# Nanobody designs against a Lysinibacillus type II secretion protein

The target was a bacterial type II secretion system protein E domain-containing protein from Lysinibacillus, possibly a single domain of it.

Target sequence: MQNFETVVEKKCEQLLLKAYHFGASDLLLVPESVRYRIYFRKYDKLLQAGELPNELAERMISFYKFLAALDISERRKPQSGSFQKAMEQDQYAFRVSTLPSVFFKESLIIL

Starting nanobody, numbered sequentially along the chain: QVQLVESGGGLVQAGGSLRLSCTASGRIFSTFPMAWFRQAPGKERDRVSAISMSGSLTWYHDSVKGRFTISRDNAKNTVYLQMNSLKPEDTAVYYCAAINLFDDDDGDFIQYWGQGTQVTVSS

A model of the two together, with the target as the first chain:
């Protein structure tokens, strides 16, 4: 049985790949009251790339924060870190930043 | 339940290499992100490297980047830490850990710890 944790990792990886192949300079997960919005930034423009239910988005953020060695429980202060992804013949570094948002949620930015 | 058993530690001269292995008993190894930690005498336990369930996403502490490589073989229920260009400051007990990000009871997110394997790097 594939558990929810396996689905979360697959979604995280697929989202990184989508942003990478789109040529985005930034991937953003931004909380709204009933969902998170996904944005790709390209040429200083934010392009809406989808949305996520709150529960899935928050678990994806926790996963990215874990990989980037951020404090997963800390949501009131900005944090930054990085992790690596194997892509074809290379390792690519992704920088992760968090910014506090309303209602004790946070935006996640991956470069 | 899962038990984690590390192996491959030992005494090595500076500049040398060791490969640590961590094998899980039980059948659900592929459902855990894994990490290596180390604890030197008188120091806190620090995260050295981490790897996603698929193995495609990794993290390294700055002090080991370029020298250590984490990998996993889910068919063998094993995670590895290849340690090259070892330095005396790498001397520590090395622990593997299985991660559960959805258990927030105490905020450390470690589901299982191994017993540890000693690595000693002589000058």
């Amino acid at each position: 049985m594939q558990n929810f944790e396996t689905v979360v990792e697959k979604k995280c990886e697929q989202l990184l790949l989508k942003a990478y192949h789109f040529g985005a300079s930034d991937l953003l997960l931004v909380p709204e009251s009933v969902r998170y919005r996904i944005y790709f930034r390209k040429y200083d423009k934010l392009l809406q790339a989808g949305e996520l239910p709150n529960e899935l988005a928050e678990r994806m953020i926790s996963f990215y924060k874990f990989l980037a060695a951020l404090d997963i429980s800390e949501r009131r202060k900005p944090q930054s870190g990085s992790f690596q992804k194997a892509m074809e013949q290379d390792q690519y570094a992704f920088r992760v930043s968090t910014l506090p948002s309303v209602f004790f949620k946070e935006s996640l930015i991956i470069l | 339940q899962v038990q984690l058993v590390e192996s491959g530690g030992g005494l090595v001269q500076a500049g040398g290499s060791l490969r640590l292995s961590c094998t899980a008993s039980g059948r659900i190894f592929s459902t855990f992100p894994m990490a290596w930690f180390r604890q030197a005498p008188g120091k806190e336990r620090d995260r050295v490297s981490a790897i996603s369930m698929s193995g495609s996403l990794t993290w390294y502490h700055d002090s080991v980047k370029g020298r250590f490589t984490i990998s996993r073989d889910n068919a063998k229920n094993t995670v590895y830490l290849q340690m090259n260009s070892l330095k005396p400051e790498d001397t520590a007990v090395y622990y593997c850990a299985a991660i559960n990000l959805f258990d927030d009871d105490d905020g450390d997110f470690i589901q299982y710890w191994g017993q540890g394997t000693q690595v000693t790097v002589s000058s």

All structures and binding effects described here were predicted by computation, and none was measured in a laboratory.

## CDR1 and the target's F66

The first design made the swap P33I in CDR1, where the binder's proline rested against the target's F66. The predicted verdict was an improved binder. I33 kept that contact and also reached the target's F63, as did the binder's M53. A branched hydrocarbon probably covered this aromatic patch better than the compact proline ring. This design became the running best, the base for further swaps.

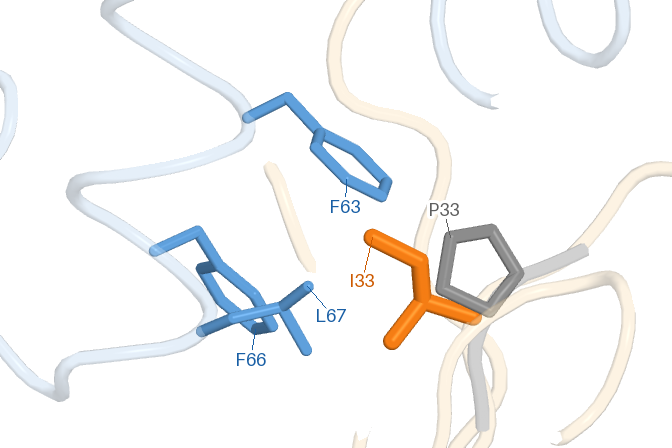
P33I beside the target's F63, F66 and L67, with the old side chain gray, the new one orange and target residues blue. In every panel, a dashed line is a polar contact in that particular model; the text counts only contacts that most of the models share.

F29I replaced a CDR1 phenylalanine that had no steady contact with the target. With this swap, recognition was predicted to continue about as before. I29 was no more engaged, which probably explained the indifference, although the binder's M53 lost touch with the target's F63. The swap was dropped.

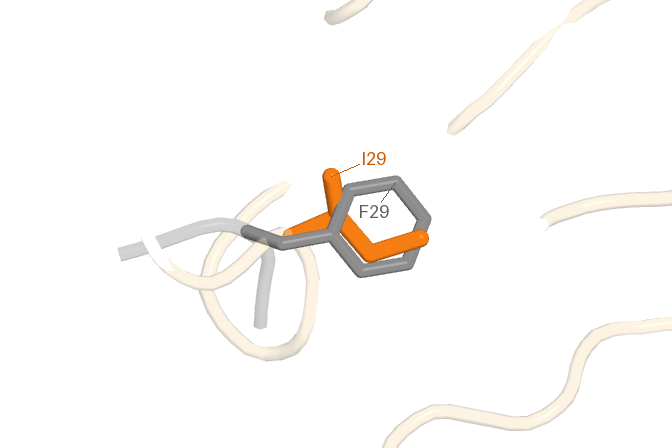
F29I, with no target residue close enough to draw.

## CDR2 along the target's helix and strand

M53I changed a CDR2 methionine that lay against the target's E5, T6, E9 and F63 and hydrogen-bonded to E9 through its backbone. Predicted binding stayed level. I53 gave up T6 and F63 but held the rest, suggesting that methionine's longer reach added little. M53 was retained.

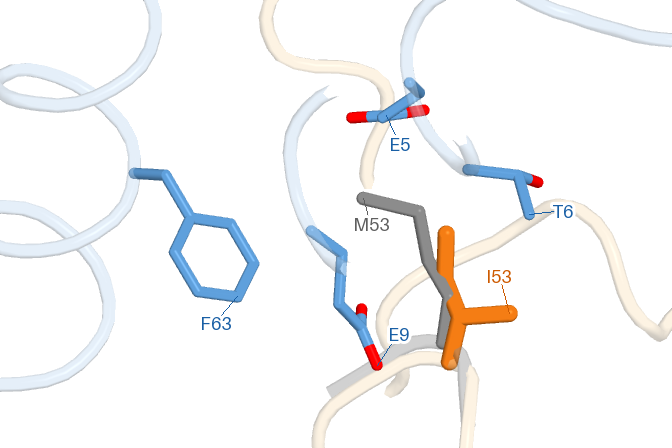
M53I with the target's E5, T6, E9 and F63.

T58P altered a CDR2 residue whose backbone was hydrogen-bonded to the backbone of Q84, in a target strand. The variant showed far poorer predicted binding and was discarded. It could not be placed on the target with confidence, so its contacts were unknown. Proline lacks an amide hydrogen and restricts the backbone, and either property could have broken the pairing with the strand.

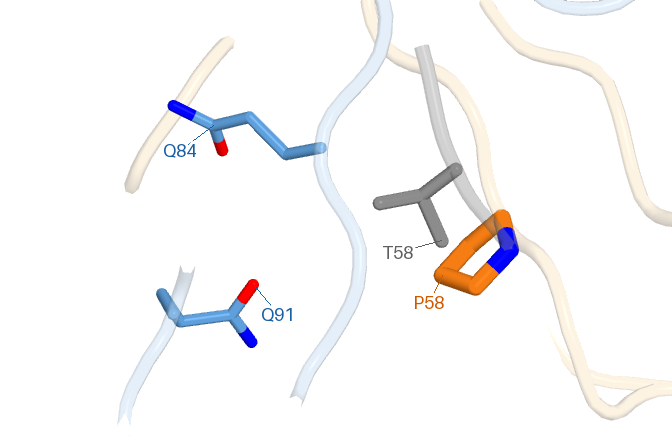
T58P with the target's Q84 and Q91.

## CDR1 and CDR3 at the target's N-terminal end

T31Y enlarged a CDR1 threonine that touched the target's N3. The binder's modelled grip was kept much as it was. Y31 still touched only N3, while the binder's F102 picked up the target's F4. The ring apparently found no further surface to cover, and the swap was not adopted.

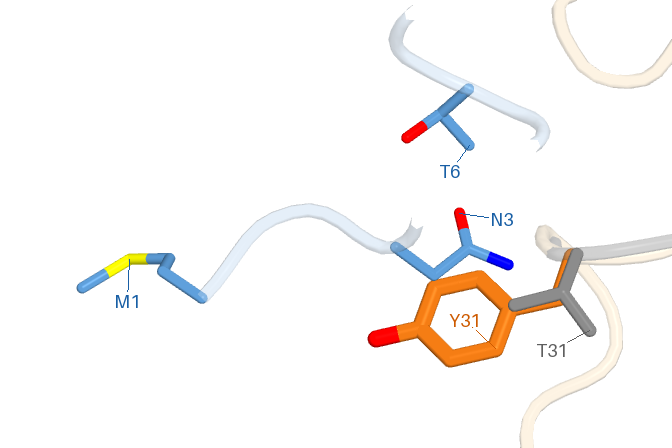
T31Y with the target's M1, N3 and T6.

T31N put an amide in place of the same threonine beside the target's N3. This left predicted affinity essentially as it was. N31 kept the contact and added a hydrogen bond to N3, but such a bond at the rim may merely have replaced one to water. T31 stayed.

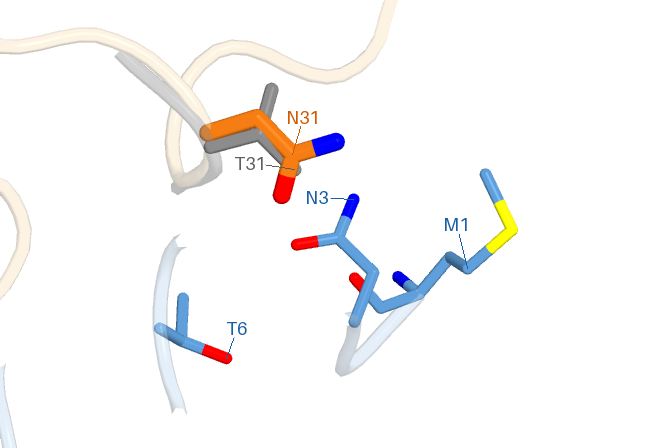
T31N with the target's M1, N3 and T6.

F102L changed a CDR3 ring that sat against the target's E5, V8 and R59. The computed verdict was an equivalent binder. L102 traded the target's V8 for F4, and the binder's M53 slipped off the target's F63. The site did not seem to need an aromatic side chain, but the running best kept F102.

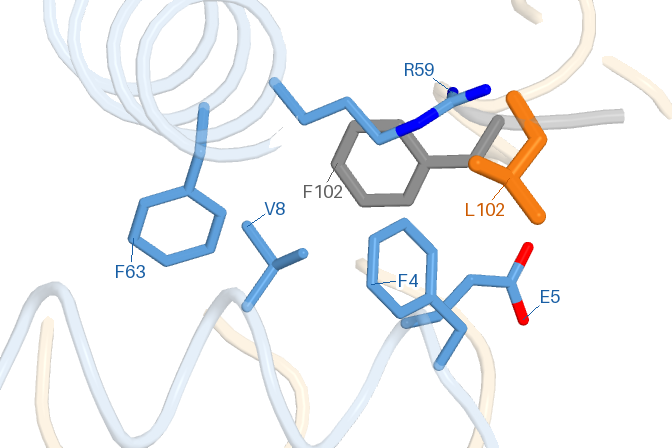
F102L with the target's F4, E5, V8, R59 and F63.

## CDR2 between helix and strand

L57S exchanged a CDR2 leucine that nestled among the target's F63, L67, F83 and K85. Recognition was predicted to deteriorate sharply. S57 reached only L67 and F83, and the binder's M53 lost the target's T6. New contacts from the binder's R47 to the target's F66, and from its S56 to the target's K85, did not compensate. A small polar side chain probably left a hydrophobic pocket underfilled, and the swap was rejected.

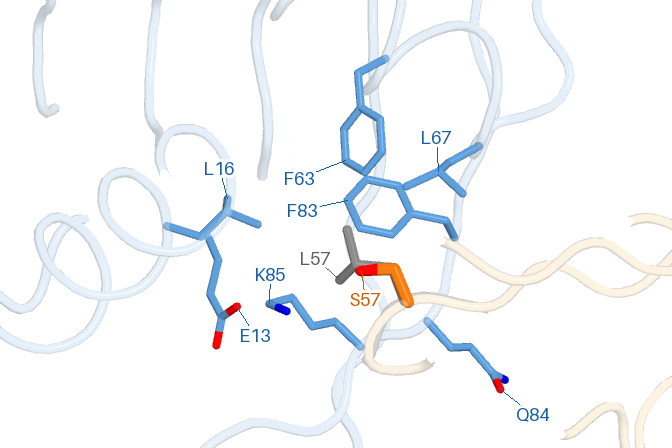
L57S with the target's E13, L16, F63, L67, F83, Q84 and K85.

## CDR1 near the target's T6

S30R introduced a long, positively charged side chain in CDR1, where serine only grazed the target's T6. Computed binding held steady. R30 likewise just brushed T6, and the binder's M53 lost its own contact with that residue. The charge apparently found no partner, so S30 remained.

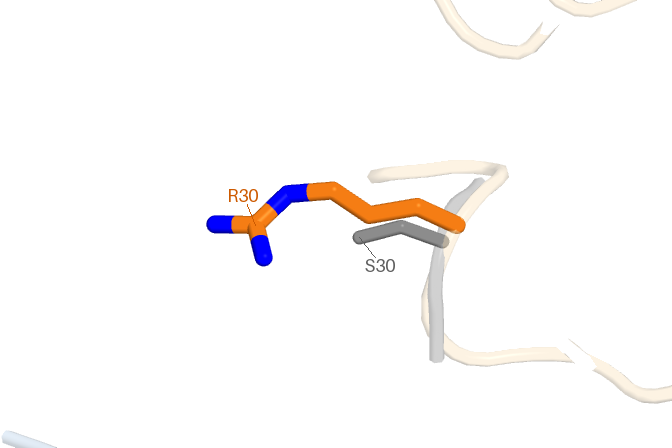
S30R, with no target residue near enough to show.

## The surface around the target's F63 to A69

L101F enlarged a CDR3 leucine that lay on the target's F63 and F66. The variant showed poorer predicted binding and was set aside. F101 extended to the target's S62 and I72, and the binder's F109 gained F66. However, the binder's M53 lost the target's F63 and its F102 lost R59. The added contacts did not explain the decline, though the rigid ring may have unsettled its neighbours.

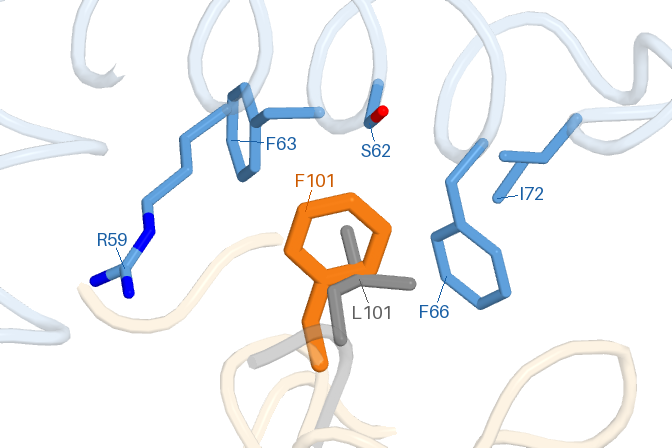
L101F with the target's R59, S62, F63, F66 and I72.

W59M replaced a CDR2 tryptophan that covered the target's L67, A68 and A69. The modelled grip loosened. M59 no longer reached A68. The binder's framework residue R47 gained packing on the target's F66 but lost its hydrogen bond to the L67 backbone, and the binder's M53 left the target's T6. The broad indole probably both covered this surface and helped position R47, so W59 stayed.

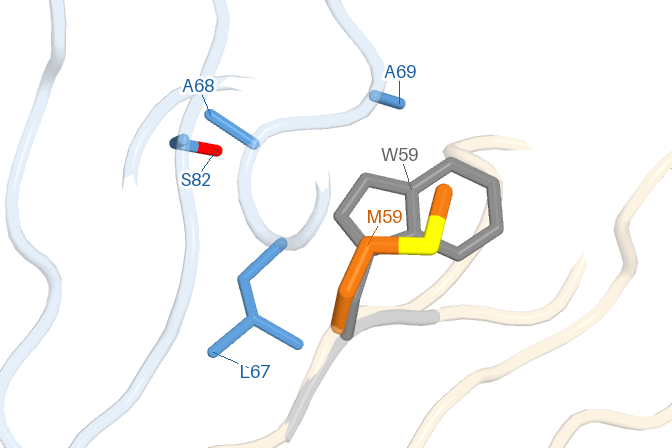
W59M with the target's L67, A68, A69 and S82.

## CDR2 around the target's E9 and F63

S54T added a methyl group to a CDR2 serine that hydrogen-bonded to the target's E9 through both backbone and side chain. Predicted affinity was left about the same. T54 preserved both interactions and also packed against E9. The shared hydroxyl probably mattered more than the methyl, and S54 was kept.

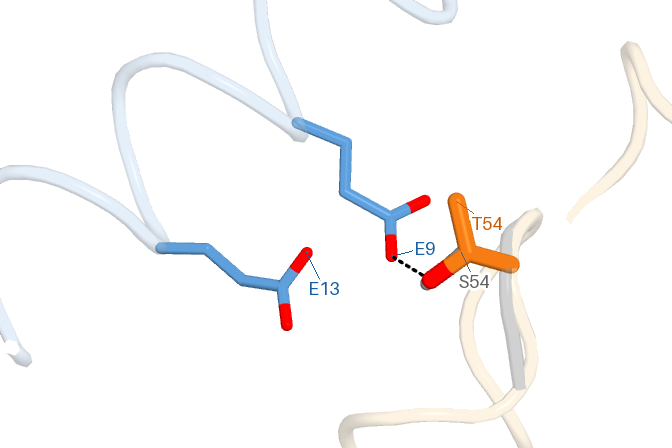
S54T with the target's E9 and E13.

L57F returned to the CDR2 leucine among the target's F63, L67, F83 and K85. The prediction was an improved binder. F57 held those contacts and added the target's E9, C12, E13, L16 and Y64. The binder's S56 moved its hydrogen bond from the target's E13 to E9 and settled against K85, while its F102 gained the target's F4. Taken with the serine result, this suggested a roomy hydrophobic pocket that leucine had only partly filled. The design, carrying P33I+L57F, became the running best.

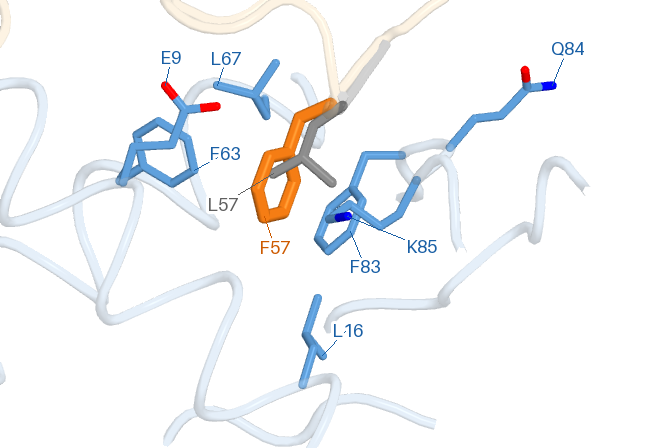
L57F with the target's E9, L16, F63, L67, F83, Q84 and K85.

M53Y tried a ring at the CDR2 methionine, which now touched the target's E5, E9 and F63. Recognition was expected to continue largely unaltered. Y53 reproduced those contacts and the backbone bond to E9, although the binder's N100 lost a hydrogen bond to the target's E5. As with isoleucine, the backbone bond seemed to matter more than side-chain shape. The swap was not carried forward.

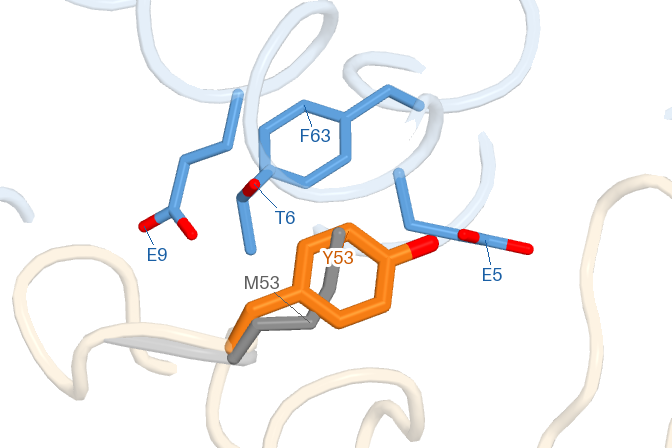
M53Y with the target's E5, T6, E9 and F63.

## CDR3 across the helical face

F109Y added a hydroxyl to a CDR3 ring that leaned on the target's I72. Predicted binding remained level. Y109 made the same contact, and its hydroxyl apparently found no partner on the target. F109 was retained.

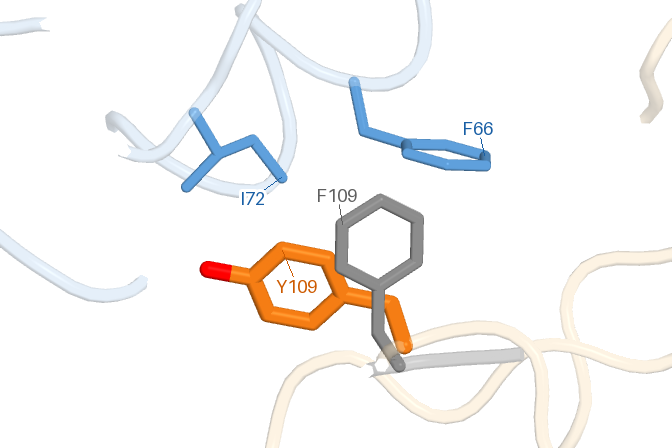
F109Y with the target's F66 and I72.

D106T removed a negative charge from a CDR3 position with no consistent target contact. The variant showed essentially unchanged computed binding. T106 also stayed clear of the target, probably too far away for the charge to matter. The swap was dropped.

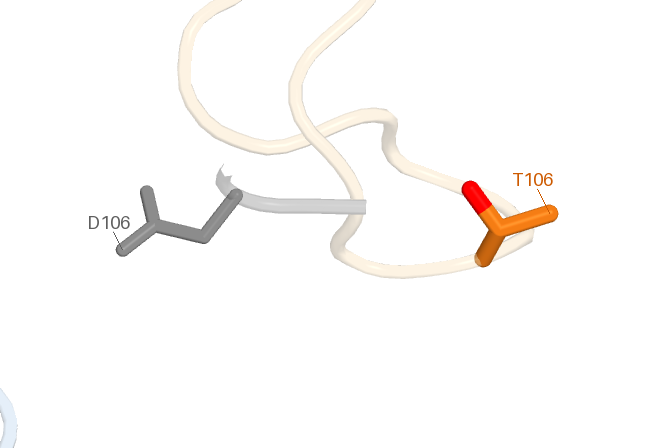
D106T, with the old binder laid onto the new pose and no target residue close enough to draw.

L101N made the CDR3 leucine on the target's F63 and F66 polar. The binder's predicted hold weakened. N101 had no steady target contact, and the binder's F102 shifted from the target's F4 toward S62, F63 and F66. Hydrogen bonds from the binder's S56 to the target's E9, and from its N100 to the target's E5, also disappeared. An amide probably suited the aromatic patch poorly. Since phenylalanine had also done worse, both size and hydrophobicity seemed to count, and L101 stayed.

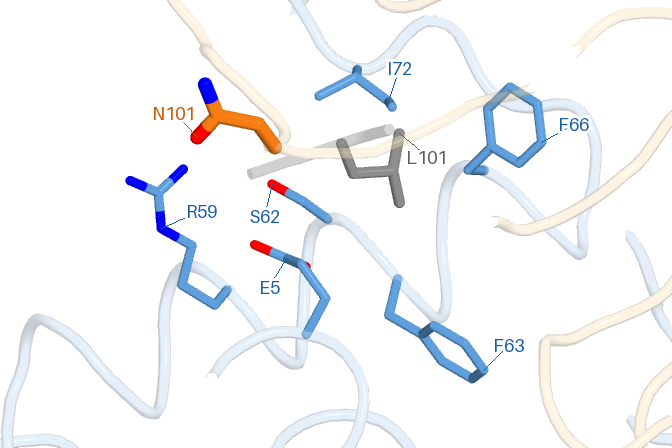
L101N with the target's E5, R59, S62, F63, F66 and I72.

F102N put the same amide one position along CDR3, replacing the ring against the target's F4, E5, V8 and R59. This left predicted affinity much as it was. N102 touched only E5 and bonded to it through the backbone, while the binder's N100 lost its bond to E5. Together with the leucine result, this suggested that the ring's packing contributed little. F102 nevertheless remained.

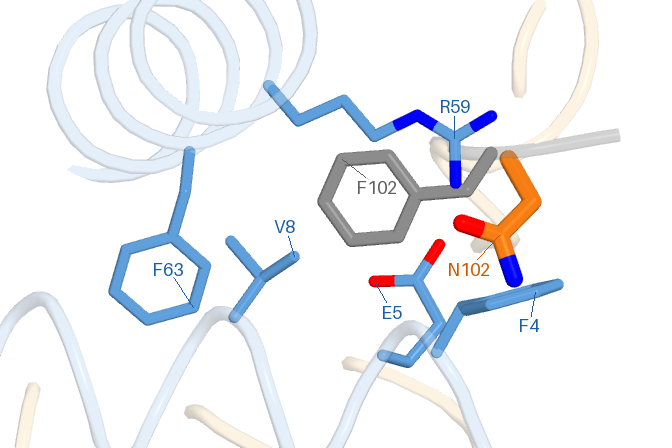
F102N with the target's F4, E5, V8, R59 and F63.

## CDR1 against the target's F63 and F66

I33L moved the branch point of the CDR1 side chain lying on the target's F63 and F66. The modelled verdict was an equivalent binder. L33 touched both rings, though the binder's F57, N100 and F102 lost the target's Y64, E5 and F4, respectively. Either isomer apparently supplied enough hydrocarbon, and I33 was kept.

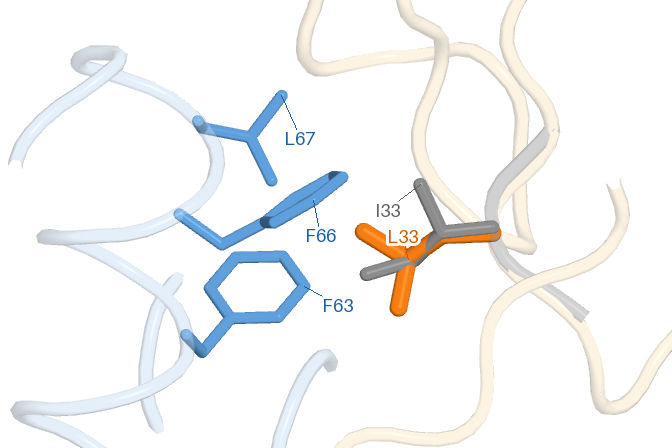
I33L with the target's F63, F66 and L67.

## What the target favored

The best design overall was P33I+L57F. It was predicted to bind far better than the starting nanobody, with a confidently modelled interface.

Final sequence: QVQLVESGGGLVQAGGSLRLSCTASGRIFSTFIMAWFRQAPGKERDRVSAISMSGSFTWYHDSVKGRFTISRDNAKNTVYLQMNSLKPEDTAVYYCAAINLFDDDDGDFIQYWGQGTQVTVSS

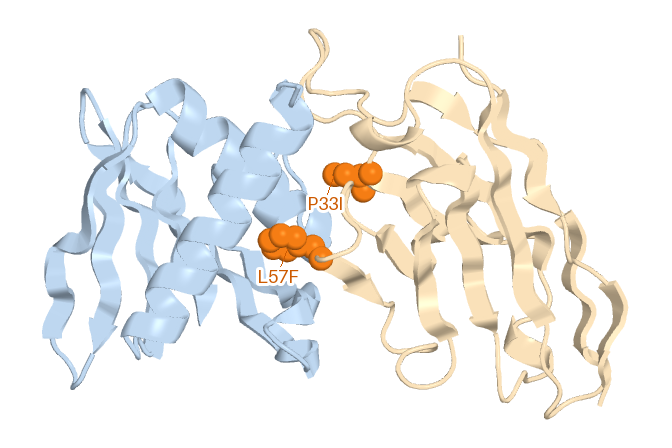
The final complex, with the target pale blue, the binder pale orange and the side chains that differ from the start as orange spheres.

The predictions favored hydrophobic side chains sized to their sites. Binder position 57 did best with phenylalanine, in the pocket lined by the target's L16, F63, L67 and F83. The target's F63 and F66 favored isoleucine or leucine at binder position 33 and leucine at 101. The target's L67 to A69 preferred the binder's broad W59 to methionine.

Polar contacts framed this core. The binder's T58 and S56 paired with the target's backbone at Q84 and A86, and its S52, S54 and S56 hydrogen-bonded to the target's E9. The binder's R47 bonded to the target's backbone at F66 and L67. Of these binder positions only 54 and 58 were varied, and 54 accepted either serine or threonine.

Binder positions 29, 30, 31, 53, 102, 106 and 109 tolerated the swaps tried, with no predicted gain. The predictions argued most strongly against proline at 58 and a small polar residue at 57, and also against trimming W59 to methionine or making L101 polar or aromatic.